The target is a bacterial DNA-binding transcriptional regulator of the MarR family. The site considered here is a mostly helical surface, with a loop and a short stretch of strand alongside.

Target sequence: MSDHDETFTAALETARRLHRSTTALSRRLLADRPAEGMSTTKLGVLGQLHREGPATATALAAYLRIQPQSLTRLLADLEGQGHIARRPDAADRRQVRIEITDTGRRALFGDVHGRRTALARAMITTLTPTERELLRLAAGLMDRLADADPGPNNPISEEGDA

The starting design, an 83-residue minibinder: SNYLADLQRNLTEETAFEEFEKYKAIFERKKDSMSKKERKEFIEALEFLWMALYEMEKKGIEPEKAKKATSAVSWMIYYLLQQ

Every structure and binding effect described here is computed, not measured. Target residues are always identified as such, and all others belong to the binder.

## E55Y

Q: Could you say whether the binder attaches better after E55Y, in helix 3?

A: No, it is predicted to attach less well. An acid becomes an aromatic residue, but neither version can be placed reliably on the target, so contacts offer no explanation. The starting sequence remains the working design.

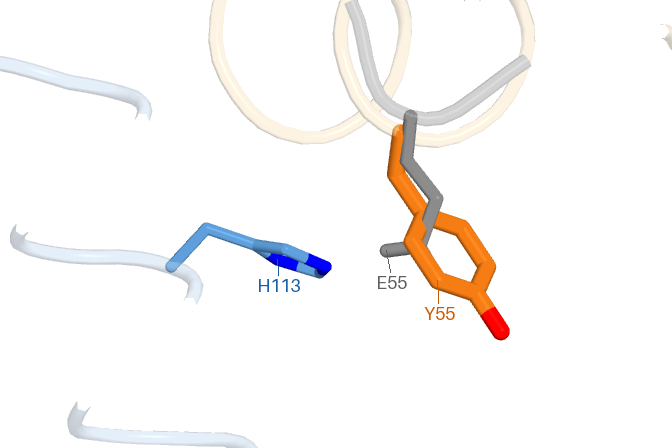
E55Y beside target H113, with the old side chain gray, the new one orange and the target blue. In every panel, a dashed line is a polar contact in that particular model; the discussion ignores those that don't recur across predictions.

## Q82R

Q: Is binding worse or better with Q82R, near the end of helix 4?

A: Far better, by prediction. The binder now has a well-defined placement, yet the longer, positively charged arginine only grazes target R51. So slight a contact does not explain the gain. The working design takes on Q82R.

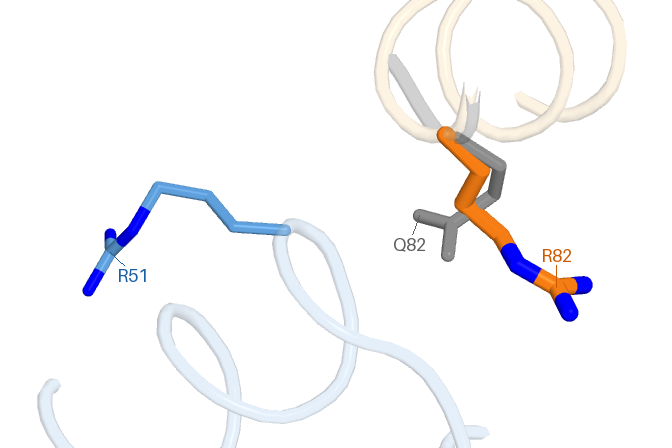
Q82R near target R51, with the old binder laid onto the new pose.

## T70E

Q: Is binding lower or higher after T70E, in helix 4?

A: Predicted binding is much lower. T70 hydrogen-bonds to target R106, whereas the mutant has no reliable placement. Glutamate can pair with arginine, but its extra length or charge may fit this spot poorly. T70 stays.

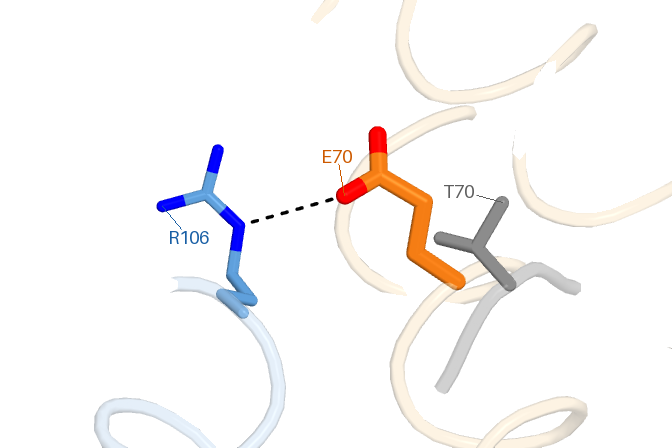
T70E beside target R106.

## Y78F

Q: Does the binder attach better after Y78F, in helix 4?

A: No, it is expected to attach far less well. Y78 rests against target H50, I100 and R105, and phenylalanine keeps only the histidine. S74 also loses a hydrogen bond to target R105, although Y54 gains contact with target G110. Only a hydroxyl is removed, suggesting that a polar tip matters beside the arginine. Y78 stays.

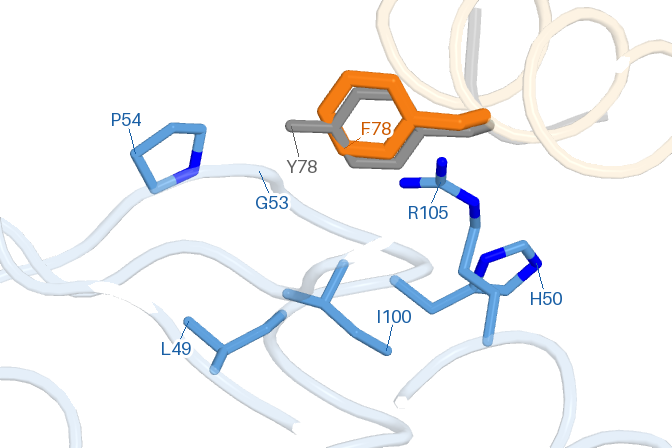
Y78F among target H50, I100 and R105.

## I77L

Q: Is binding worse or better with I77L, in helix 4?

A: Far worse, as modelled. I77 lies against target F109, while the leucine mutant cannot be placed with confidence. Both side chains are hydrophobic and equal in size, so the position of the branch probably matters against the ring. I77 stays.

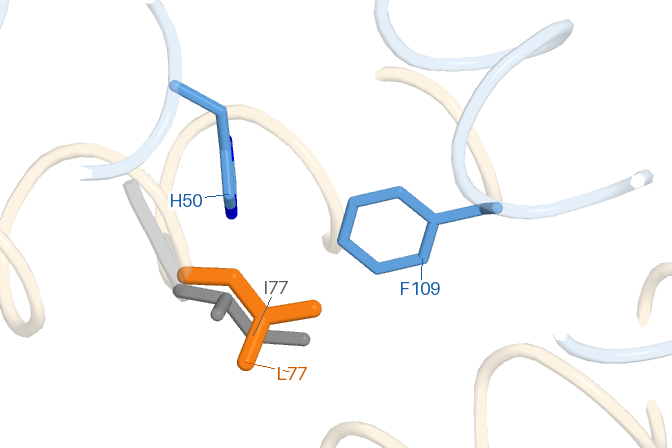
I77L near target H50 and F109, with the mutant laid onto the earlier pose.

## Y54S

Q: Is binding lower or higher after Y54S, in helix 3?

A: Computed binding is much lower. Y54 leans on target R106 and H113, and with serine the binder's placement becomes uncertain. Serine retains a hydroxyl but presumably lacks the reach and broad surface that suit those flat side-chain groups. Y54 stays.

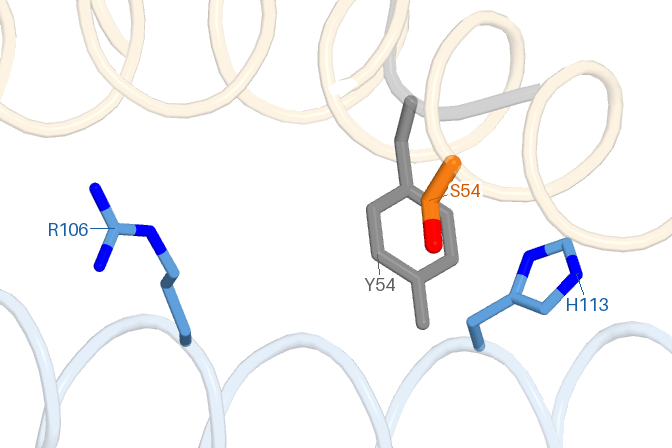
Y54S with target R106 and H113.

## L81Y

Q: Could you say whether L81Y, in helix 4, makes the binder attach better?

A: Yes, it is predicted to attach better. Leucine touches target H50, while tyrosine covers both target H50 and R51, and R82 gains contact with target G53. This wider packing appears to outweigh the loss of the hydrogen bond from T70 to target R106, which thus seems dispensable here. The working design becomes Q82R+L81Y.

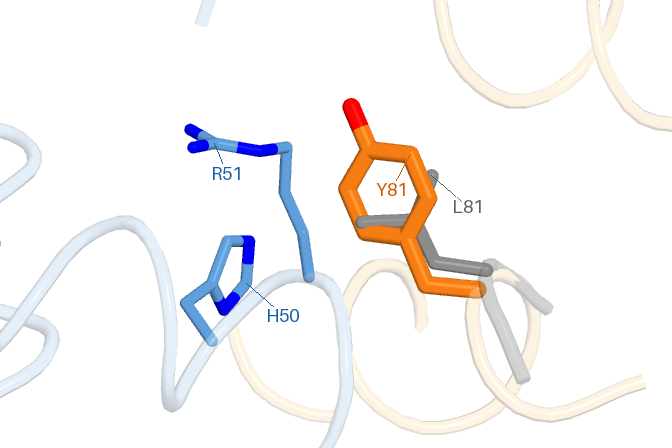
L81Y beside target H50 and R51.

## E21R

Q: Is binding worse or better with E21R, in helix 2?

A: Neither; predicted binding is about the same. Neither side chain makes lasting contact with the target, which probably explains why reversing the charge matters so little. The mutation is not kept.

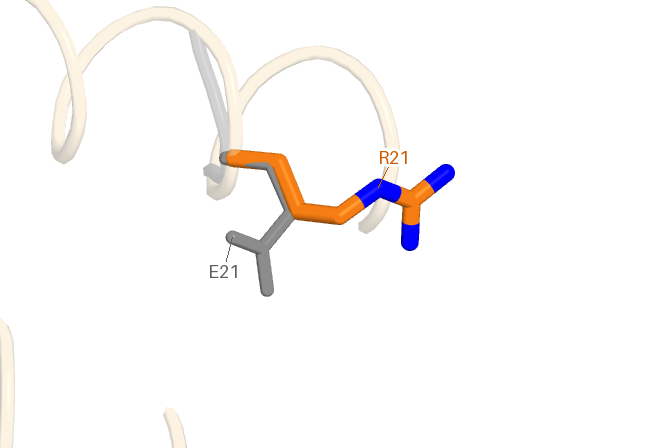
E21R, with no target residue close enough to draw.

## M51D

Q: Is binding lower or higher after M51D, in helix 3?

A: Higher, as computed. Methionine sits against target H113, and aspartate preserves that contact while adding a hydrogen bond to it. A polar partner seems to suit this histidine, even though Y78 loses contact with target G53. M51D joins the working design.

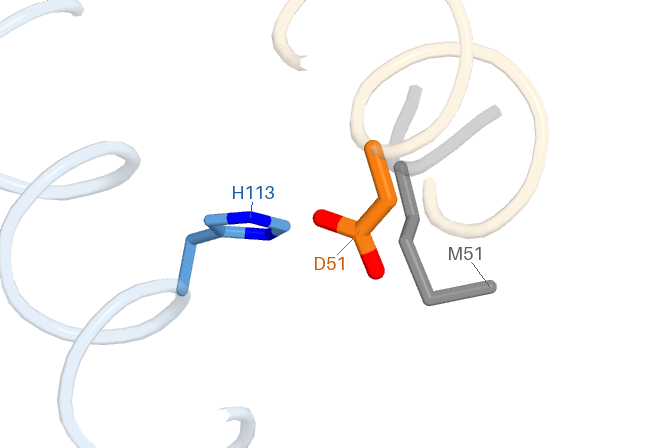
M51D beside target H113.

## W50Y

Q: Does the binder attach better after W50Y, in helix 3?

A: No, its modelled attachment is weaker. Tryptophan spans target F109 and H113, but tyrosine reaches only the former. The smaller ring likely cannot bridge the pair, and a new contact between Y54 and target G110 does not appear to compensate. W50 stays.

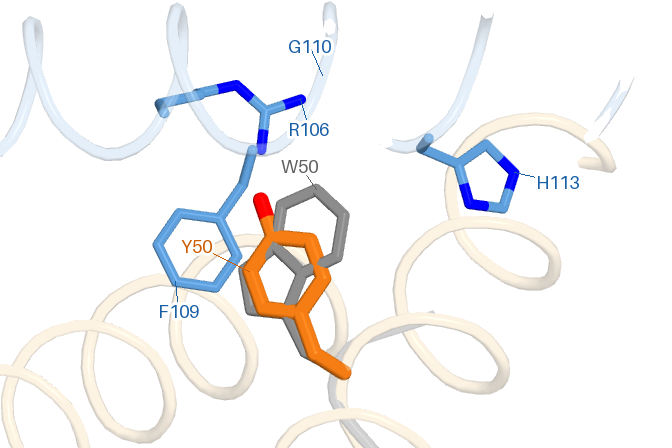
W50Y near target F109, G110 and H113.

## Y78E

Q: Is binding worse or better with Y78E, in helix 4?

A: Neither; the prediction is essentially unchanged. Glutamate gives up tyrosine's contact with target I100, but still touches target H50, hydrogen-bonds to it and forms a salt bridge with target R105. Nearby, R82 gains a hydrogen bond to the backbone of target L49, while I77 loses contact with target H50.

Polar bonds apparently make up for lost packing. Unlike phenylalanine, glutamate keeps the target's arginine engaged. The working design retains Y78.

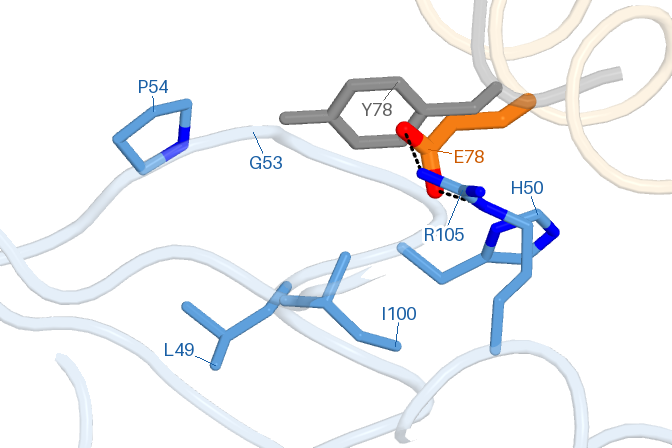
Y78E among target L49, H50, I100 and R105.

## R82Q

Q: Is binding lower or higher after R82Q, which restores the original residue in helix 4?

A: Neither; computed binding is essentially the same. Arginine hydrogen-bonds to the backbone of target H50 and R51, and glutamine to that of target H50 and G53. Such bonds need no charge, and with Y81 and D51 present the interface may depend less on arginine than it did earlier. R82 stays.

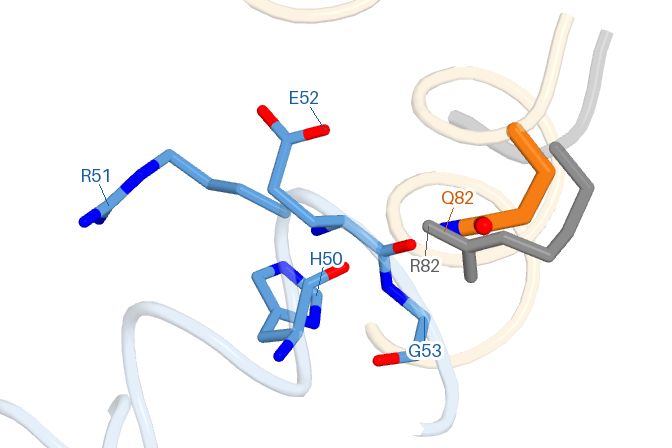
R82Q beside target H50, R51, E52 and G53.

## Y78V

Q: Could you say whether the binder attaches better after Y78V, in helix 4?

A: No, it is predicted to attach far less well. Valine holds on to target H50 but loses target I100 and R105, and S74 and W75 also part from that arginine. Y54 gains contact with target G110, and R82 bonds to the backbone of target L49, apparently to little effect. Like phenylalanine, valine lacks a polar tip, again suggesting that this position must engage target R105. Y78 stays.

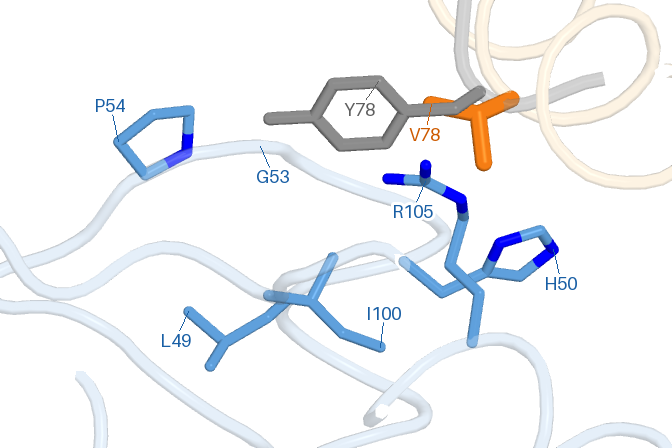
Y78V among target H50, I100 and R105.

## Y81F

Q: Is binding worse or better with Y81F, in helix 4?

A: Neither; it is expected to be about as before. Both rings lie against target H50 and R51. In contrast to position 78, the ring seems sufficient without its hydroxyl. The working design keeps Y81.

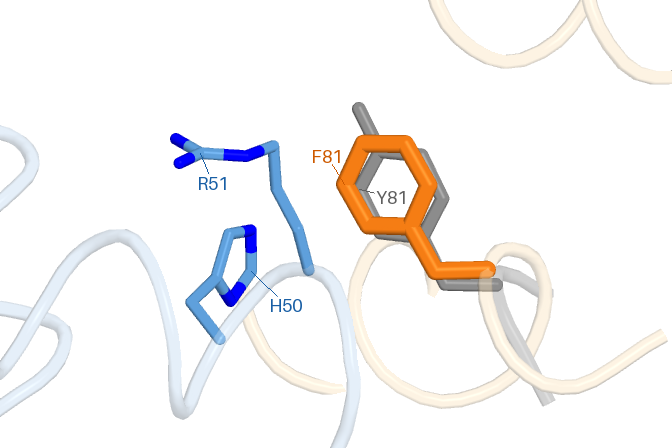
Y81F beside target H50 and R51.

## Y54S revisited

Q: Is binding lower or higher after Y54S, now that Y81 and D51 are present?

A: Much lower, by prediction. Here Y54 rests on target H113, and serine again leaves the binder without a dependable placement. The gains elsewhere do not seem to replace this ring on helix 3, and Y54 stays.

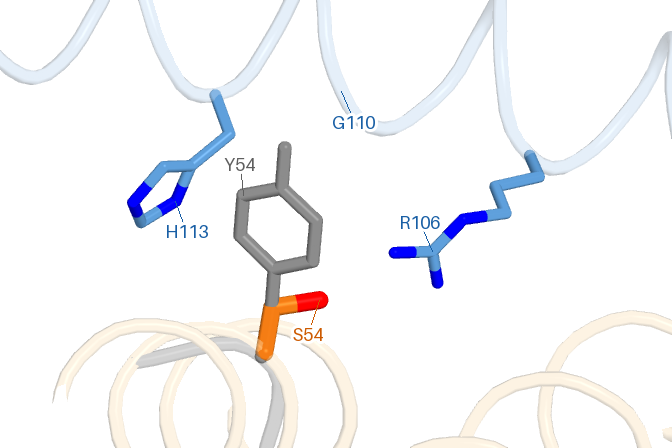
Y54S near target R106, G110 and H113, with the mutant laid onto the earlier pose.

## W50F

Q: Does the binder attach better after W50F, in helix 3?

A: No, its computed attachment is weaker. Phenylalanine keeps target F109 but loses target H113, just as tyrosine does. Meanwhile Y54 meets target G110, T70 regains its hydrogen bond to target R106, and K67 no longer sits near that like-charged arginine. A decline despite these changes suggests that tryptophan's wide double ring matters. W50 stays.

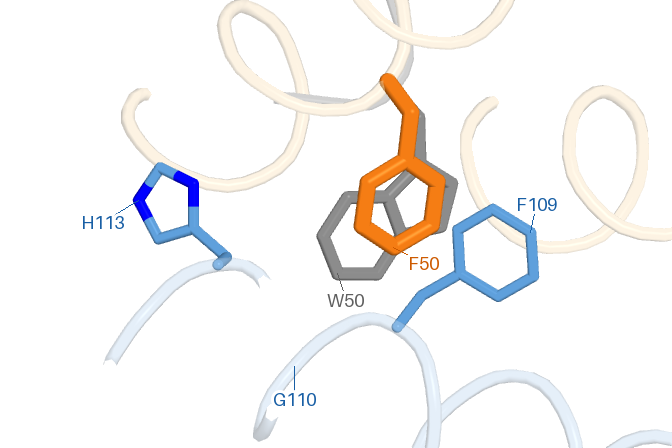
W50F near target F109, G110 and H113.

## What the target favors

The best design overall is M51D+L81Y+Q82R, predicted to bind far better than the start and with a confidently modelled interface.

Its sequence: SNYLADLQRNLTEETAFEEFEKYKAIFERKKDSMSKKERKEFIEALEFLWDALYEMEKKGIEPEKAKKATSAVSWMIYYLYRQ

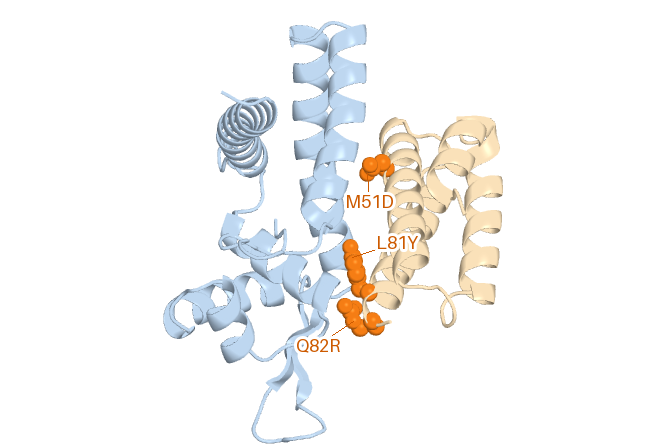
The final complex, with the target pale blue, the binder pale orange and the side chains of M51D+L81Y+Q82R as orange spheres.

The predictions favor an interface carried by binder helices 3 and 4. On helix 3, they favor tryptophan at 50 to span target F109 and H113, with a hydrogen-bonding aspartate at 51 and a tyrosine at 54 against the same histidine. E55 also bonds to that histidine in the final model. K40 and E57 form salt bridges with target D147 and R106 respectively, though their contributions are untested.

On helix 4, the predictions favor isoleucine at 77 against target F109, and a polar-tipped tyrosine or glutamate at 78 that reaches both target H50 and R105. Position 81 suits an aromatic ring over target H50 and R51. Position 82 suits a hydrogen-bond donor for the target backbone, with arginine and glutamine comparable once the rest is in place.

They argue against smaller rings at 50, serine at 54, leucine at 77 and purely hydrophobic side chains at 78. Tyrosine at 55 and glutamate at 70, each tried only in an early design, are also predicted to weaken binding.